Recognition of a bacterial ferredoxin by an antibody Fv

An antibody approaching this site on a bacterial ferredoxin faced a mixed surface. Exposed methionine, leucine, valine and proline side chains lay beside hydroxyl and carboxylate groups. Covering nonpolar atoms is generally favorable, but polar groups covered along with them lose their water and need new hydrogen-bonding partners.

Target sequence: MSKYKITIDKNRCVGSTLCMMEAPDIFALDEEHQARVDNPDSDDDEGILAAAHACPMNAIFIEEIATGKRIWPRA

Starting Fv: VH: EVQLVESGGGLVQPGGSLRLSCAASGFTVSKDVMHWVRQAPGKGLEWVGALFVKGELIYNSNLKSRFTISRDTSKNTVYLQMNSLRAEDTAVYYCARQVGRYYQFGRFYWGQGTLVTVSS VL: DIQMTQSPSSLSASVGDRVTITCRASESVVYLLSWYQQKPGKAPKLLIYNTDNLQSGVPSRFSGSGSGTDFTLTISSLQPEDFATYYCKQDLRPPYTFGQGTKVEIK

Modelled complex:
């Protein structure tokens, strides 16, 4: 069970593929060559955070499910 | 020790087909992003395409219609299938491993290349 | 596609010289820019990744700088083994594109 909710801001994403490199079991490209979440229930919390931090456009938003707190990008 | 060994290059006539192999050792090809890059004699480097960990394929749109990348994980090998070859496809073809984890992006580890010559 | 333009296309320098090579991207690549060295008959060798990170085993006379669209590779004191062709590569997004190369020759 994932403790994070993952959201992709398609206005920011440039298709860098870095999220797919950091967390290949979770992120993929959609037909527009932008990031898509394929495994939202993954328990790879380290991979999820690494992918979000690696995105050069800060397009990956991470919210802690239990609290609703945004973890990334920083407010 | 990490090694990438390309093979399958040679002389082929225009319109012909050729399959290049990239045999890997020291790592598992399905756990990293694998690329093909080519270099025509005396020219610069041109990215051909990549095969991502979960099987996603991205090609240089200028080349994609004639080339196909695949892998066989049981042989730890990546392939480049080239069809309808033309003289301008003459190049050294390199496979490259990209380790993209822990903010180490852009780090390609290259094989020694295999020469493809397309000539009548 | 992101176009990468290197300057100069070639240069002649003496051992001990400071050499500077520039790379300009047609749009921002943020910091996702790598530099490679290639000697005749050999595969490219990674020198620098993420703008300014020196690859393990690369001499400290090599350094990188820049951001956005403008990047620089510097060799602080040119050595005989540094005569080669140098390429930048943008790593932001596919298709990954290389500069046309800069040939560094002995004067």
């Amino acid at each position: 069970m994932s403790k994070y909710k993952i959201t992709i801001d398609k206005n920011r994403c440039v298709g860098s593929t870095l999220c797919m490199m950091e967390a290949p079991d979770i992120f993929a490209l959609d037909e527009e060559h932008q990031a898509r979440v394929d495994n939202p229930d993954s328990d790879d919390d380290e991979g999820i955070l690494a992918a979000a931090h690696a995105c050069p456009m800060n397009a990956i938003f991470i919210e802690e499910i239990a609290t609703g707190k945004r973890i990334w990008p920083r407010a | 020790e990490v090694q990438l060994v390309e093979s399958g290059g040679g002389l082929v006539q225009p319109g012909g087909s050729l399959r290049l192999s990239c045999a890997a050792s020291g790592f598992t090809v399905s756990k990293d992003v694998m690329h093909w890059v080519r270099q025509a004699p005396g020219k610069g480097l041109e990215w051909v395409g990549a095969l991502f960990v979960k099987g996603e394929l991205i090609y240089n749109s200028n080349l994609k219609s004639r080339f196909t990348i695949s892998r066989d994980t049981s042989k730890n090998t990546v392939y480049l299938q080239m069809n309808s070859l033309r003289a301008e496809d003459t190049a050294v073809y390199y496979c490259a491993r990209q380790v993209g984890r822990y903010y180490q992006f852009g780090r390609f580890y290259w094989g020694q290349g295999t020469l493809v010559t397309v000539s009548s | 596609d992101i176009q990468m333009t290197q300057s100069p296309s070639s240069l002649s320098a003496s051992v001990g010289d400071r050499v500077t090579i520039t790379c300009r991207a047609s749009e921002s690549v943020v910091y996702l820019l790598s530099w490679y060295q290639q000697k005749p008959g050999k595969a490219p060798k990674l020198l620098i990744y993420n703008t300014d990170n020196l690859q393990s085993g690369v001499p400290s006379r090599f350094s990188g700088s820049g951001s956005g669209t403008d990047f620089t590779l510097t060799i602080s004191s040119l050595q005989p083994e540094d005569f080669a062709t140098y390429y930048c590569k943008q790593d932001l997004r596919p298709p990954y594109t290389f500069g046309q190369g800069t040939k560094v020759e002995i004067k």

All structures and outcomes given here were computed by a structure prediction model, not measured, and real binding may differ. Residues are numbered sequentially along each chain, not by an antibody convention.

In the starting model, CDR-H2 covered target T17, M20, M21 and P24 and formed a salt bridge to target D25. CDR-H3 hydrogen-bonded to target E22 and lay against target L18, M21, H53 and A54. The light chain met target V14, T17, L18 and P56. Each variant was made from, and compared with, the best design so far, called the baseline.

Variant 1. Heavy-chain K54G with light-chain R93S gave a far poorer predicted binder. The lysine had rested against target P24 and paired with target D25, while the arginine had only grazed target V14, G15 and S16. No reliable arrangement of the complex emerged. Glycine can supply neither the packing nor the charge of lysine, but the light-chain substitution may have mattered as well.

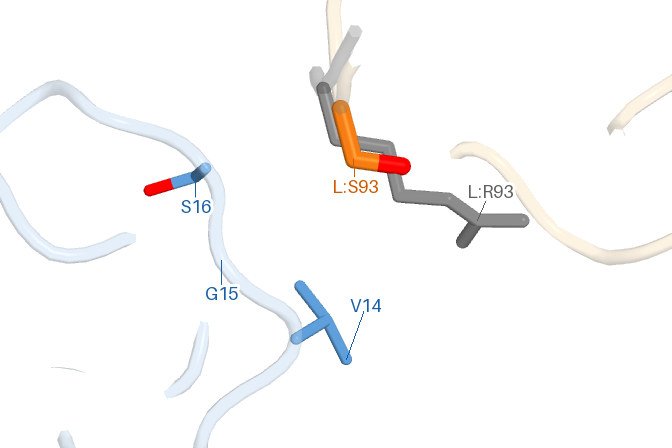
Light-chain R93S beside target V14, G15 and S16, with the old side chain in gray, the new one in orange and the target residues in blue. Throughout, dashed lines are the polar contacts of just the one model drawn; the text goes by what most predictions agree on, which may be fewer bonds.

Variant 2. With heavy-chain F52M and F105L, predicted affinity was lower. M52 kept target M20 and M21 but lost T17, and L105 kept target L18 and M21 but lost E22 and A54. Heavy-chain Y103 also parted from target A54, and light-chain L32 from target L18. The aliphatic replacements apparently covered less than the rings had, and a new hydrogen bond from light-chain Y96 to the target S16 backbone did not compensate.

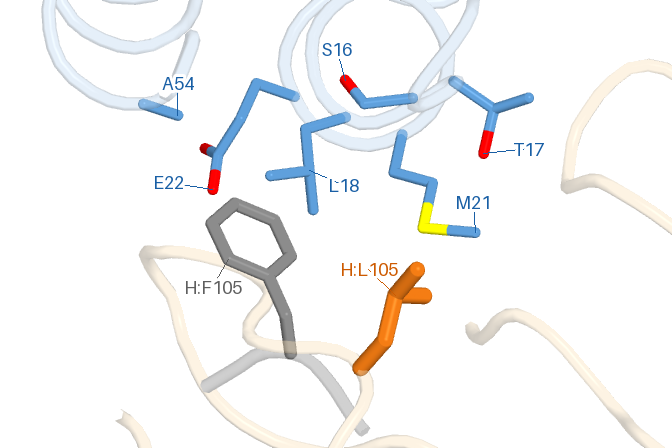
Heavy-chain F105L with target L18, M21, E22 and A54.

Variant 3. The pairing of light-chain D91N and L92K scored far below the baseline. D91 had made no consistent contact, whereas L92 had lain against target V14 and P56. The variant could not be placed with confidence. Bringing a charge to that nonpolar patch was a plausible cause, although an indirect effect of D91N remained possible.

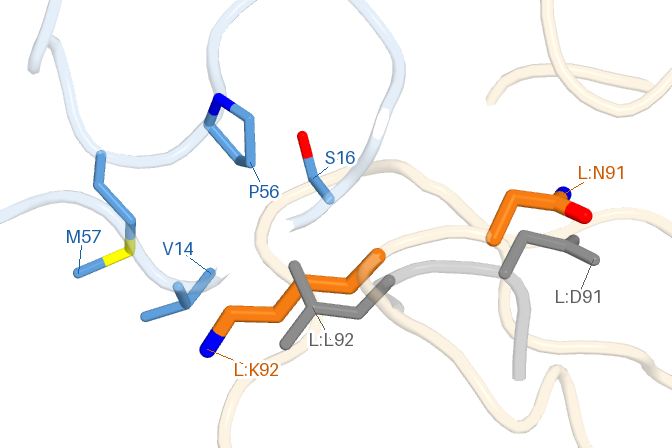
Light-chain L92K and D91N near target V14, S16, P56 and M57.

Variant 4. Light-chain P94Y was predicted to stabilize the complex and was carried forward. Proline had simply touched target T17; tyrosine both packed against it and hydrogen-bonded to it, suiting a residue with a methyl and a hydroxyl group. Packing also appeared between heavy-chain K54 and target D25, and between light-chain R93 and target V14. These gains seemed to outweigh the loss of hydrogen bonds from light-chain Y96 to target T17 and from heavy-chain R101 to the target E22 backbone, and of contact between heavy-chain F52 and target M21.

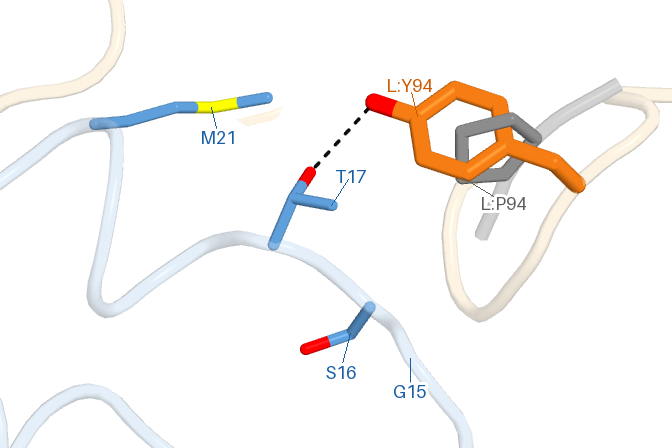
Light-chain P94Y beside target G15, S16, T17 and M21.

Variant 5. Combining heavy-chain V53L with light-chain V30D made predicted affinity much lower. V53 had sat against target P24, and V30 had just brushed target M57. The model offered no dependable structure, so crowding by the longer leucine could not be distinguished from the cost of an acid near a nonpolar side chain.

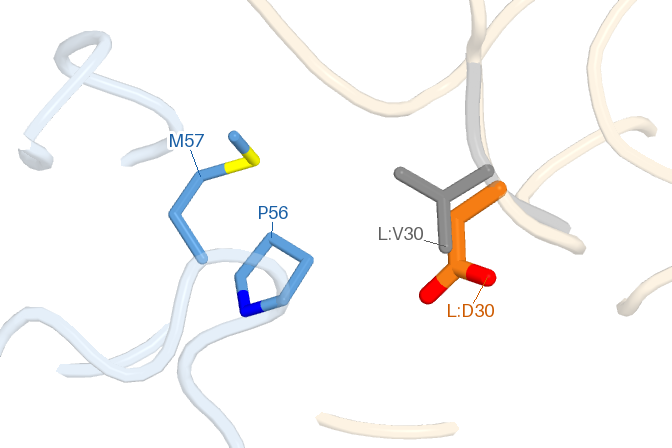
Light-chain V30D laid onto the baseline pose, with target P56 and M57.

Variant 6. Heavy-chain Y102G scored about level with the baseline and was not adopted. The hydrogen bond to target E22 survived because it came from the backbone, which glycine also provides. Only the packing of heavy-chain K54 against target D25 disappeared. The tyrosine ring therefore appeared to contribute little.

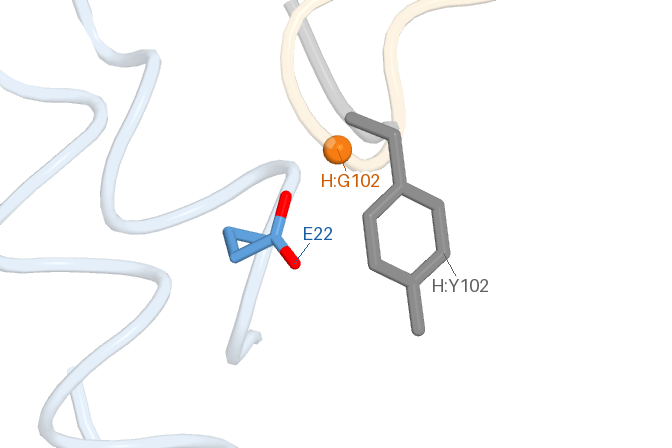
Heavy-chain Y102G next to target E22.

Variant 7. Heavy-chain V33E and light-chain L92A were together predicted to destabilize the complex severely. V33 had contacted target M21, and L92 had spanned target V14 and P56; afterward, the binding geometry was uncertain. A carboxylate is a poor partner for methionine, and alanine has little of leucine's reach, so either substitution could have been responsible.

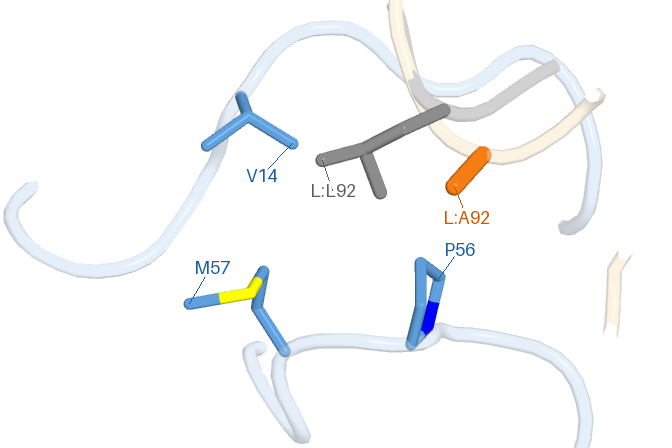
Light-chain L92A with target V14, P56 and M57.

Variant 8. Heavy-chain F105H with light-chain R93K produced a better predicted binder, which became the baseline. Histidine gave up target A54 but stayed against target L18, M21 and E22, adding a hydrogen bond to E22. Heavy-chain R101 gained packing against the same glutamate, and K93 touched target V14 as arginine had. A flat ring with polar nitrogens may have suited this partly acidic patch, though the two substitutions were not tested apart.

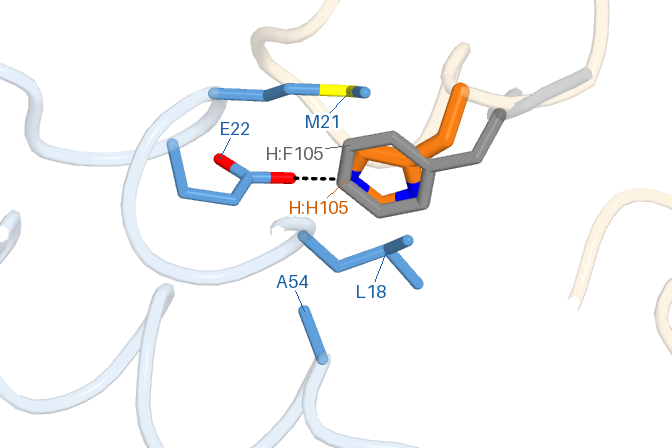
Heavy-chain F105H among target L18, M21, E22 and A54.

Variant 9. The design carrying heavy-chain K54W and E56L scored far below the baseline. K54 had supplied contact with target P24 and the salt bridge to D25, and E56 had lain along target M20. No trustworthy pose was found. As in variant 1, removal of the lysine accompanied a large loss, which suggested that the charge pair mattered without isolating it.

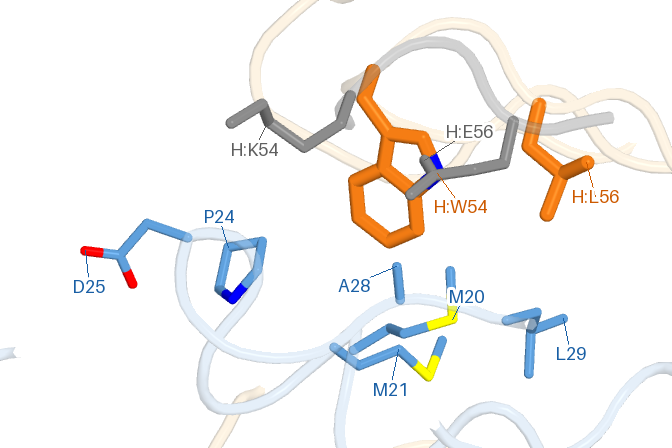
Heavy-chain K54W and E56L near target M20, P24, D25 and L29.

Variant 10. After heavy-chain E56D and light-chain Y94L, predicted affinity was lower. The shorter acid still reached target M20. Leucine, however, scarcely met target T17 and could not replace the tyrosine's hydrogen bond, and light-chain L32 lost target L18. The contacts pointed to position 94 as the likelier source of the decline.

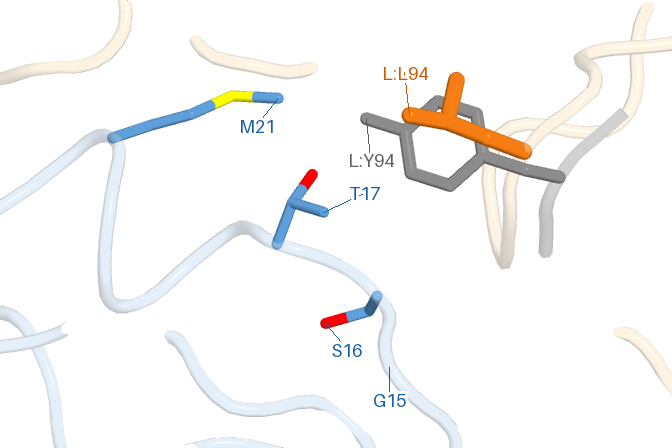
Light-chain Y94L beside target G15, S16, T17 and M21.

Variant 11. Light-chain L92W and Y96K yielded a much poorer predicted binder. L92 had fitted against target V14 and P56, while Y96 had made only glancing contact with target S16 and M21. The model did not settle on a complex. Tryptophan may have been too bulky, or lysine may have brought an unpaired charge into the interface.

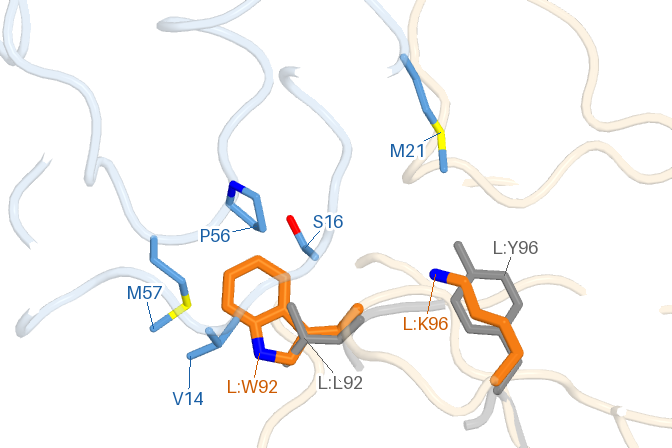
Light-chain L92W and Y96K laid onto the baseline pose, with target V14, S16, M21 and P56.

Variant 12. Light-chain K93T was predicted to destabilize the complex greatly. Lysine had packed against target V14, and with threonine no reliable pose remained. That modest contact did not explain so large an effect. Since arginine and lysine were both accommodated, whereas serine had featured in another large loss, length or positive charge was probably important here.

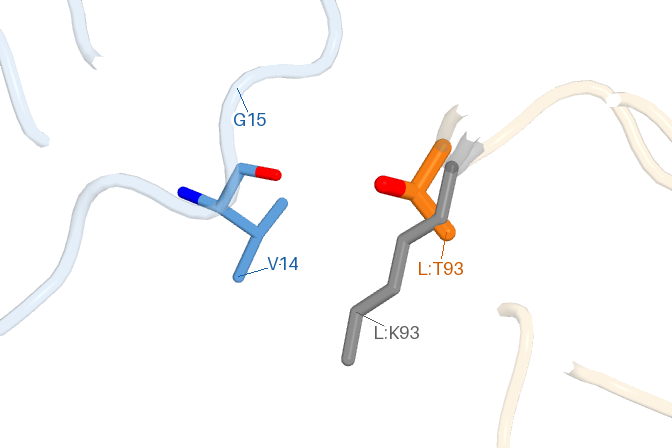
Light-chain K93T laid onto the baseline pose, with target V14 and G15.

Variant 13. With light-chain L92I and Y94F, the design scored below the baseline. Isoleucine retained target V14 and P56, although neighboring K93 lost its contact with V14. Phenylalanine still lay against target T17 but lacked the hydroxyl for a hydrogen bond. Taken with variants 4 and 10, this supported a role for that hydroxyl, though the altered branching at position 92 may have contributed.

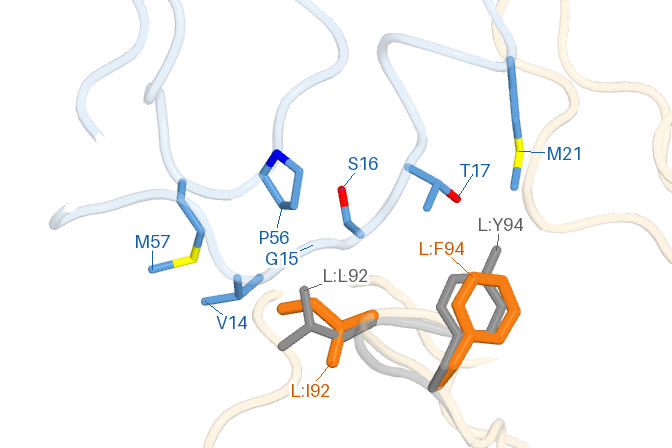
Light-chain L92I and Y94F with target V14, T17 and P56.

Variant 14. Heavy-chain Y102L plus light-chain Y96R gave a poorer predicted binder. L102 preserved the backbone hydrogen bond to target E22. R96 bonded to the backbone of target S16, a residue that tyrosine had only skimmed. Heavy-chain I58 gained target H33, while heavy-chain H105 lost target M21. Because position 102 had tolerated glycine, suspicion fell on arginine, whose loss of water may have cost more than its hydrogen bond returned.

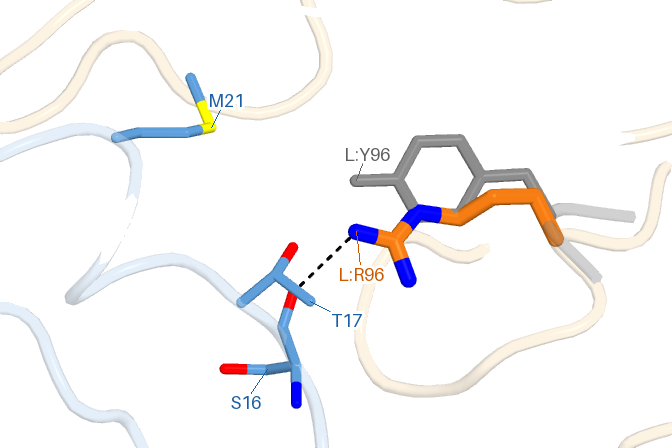
Light-chain Y96R near target S16, T17 and M21.

Variant 15. For heavy-chain R101V with Y103W, predicted affinity was far lower. R101 had leaned on target E22, and Y103 had bonded to that residue through its backbone while covering target A50, H53 and A54. The new contacts could not be assigned confidently. A branched valine or a wider ring might have disturbed the loop shape that presented backbone groups to the glutamate.

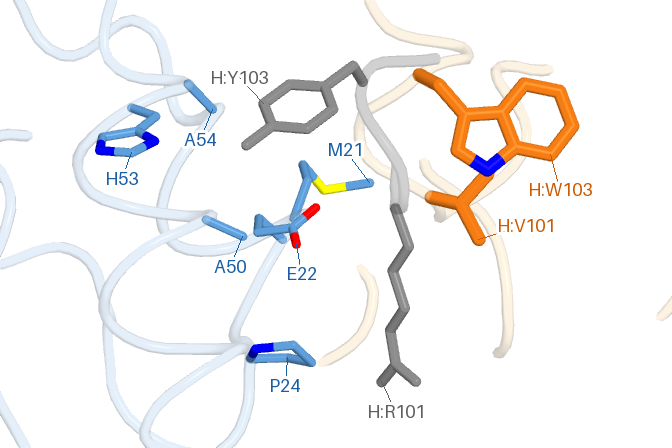
Heavy-chain Y103W and R101V with target E22, A50, H53 and A54.

Variant 16. Heavy-chain G100A with light-chain D91Y scored above the baseline, and both were kept. Glycine had hardly reached target M21 and E22, whereas alanine packed against M21. Heavy-chain H105 lost its contacts with both residues, including the hydrogen bond. Neither aspartate nor tyrosine at position 91 engaged the target consistently. The added methyl group may have improved the fit, or Y91 may have acted within the antibody; the contacts did not settle which.

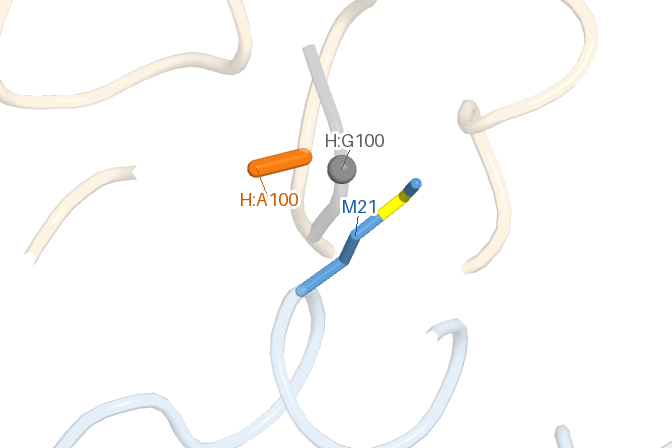
Heavy-chain G100A beside target M21.

Variant 16 was the best design overall and a far better predicted binder than the starting Fv. It carried heavy-chain G100A and F105H and light-chain D91Y, R93K and P94Y, and its interface was modelled with confidence.

Final Fv: VH: EVQLVESGGGLVQPGGSLRLSCAASGFTVSKDVMHWVRQAPGKGLEWVGALFVKGELIYNSNLKSRFTISRDTSKNTVYLQMNSLRAEDTAVYYCARQVARYYQHGRFYWGQGTLVTVSS VL: DIQMTQSPSSLSASVGDRVTITCRASESVVYLLSWYQQKPGKAPKLLIYNTDNLQSGVPSRFSGSGSGTDFTLTISSLQPEDFATYYCKQYLKYPYTFGQGTKVEIK

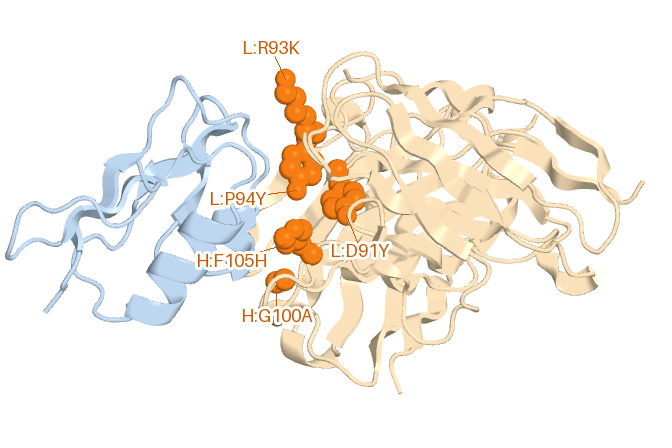
The whole final complex, with the target in pale blue, the binder in pale orange and the side chains that differ from the start as orange spheres.

The predictions favored close nonpolar coverage of this site, with partners for its polar groups. The clearest evidence, from single substitutions, concerned CDR-L3: tyrosine at light-chain 94 to pack against and hydrogen-bond to target T17, and a long, basic residue at light-chain 93 beside target V14. Paired substitutions suggested keeping leucine at light-chain 92 over target V14 and P56, and lysine at heavy-chain 54 opposite target D25.

Around target L18, M20 and M21, the favored design used rings at heavy-chain 52 and 105 and small nonpolar side chains at heavy-chain 33 and 100. Target E22 was held by heavy-chain R101 and the backbone of residues 102 and 103, with Y103 also covering the target helix at A50, H53 and A54. The side chain at heavy-chain 102 and the hydrogen bond from heavy-chain H105 both appeared dispensable.

The predictions disfavored variants that put new charges against nonpolar patches, shortened light-chain 93, removed the salt bridge or the light-chain Y94 hydroxyl, or enlarged heavy-chain V53, heavy-chain Y103 or light-chain L92. Most of those cautions rested on paired substitutions, so the share of each position remained an inference.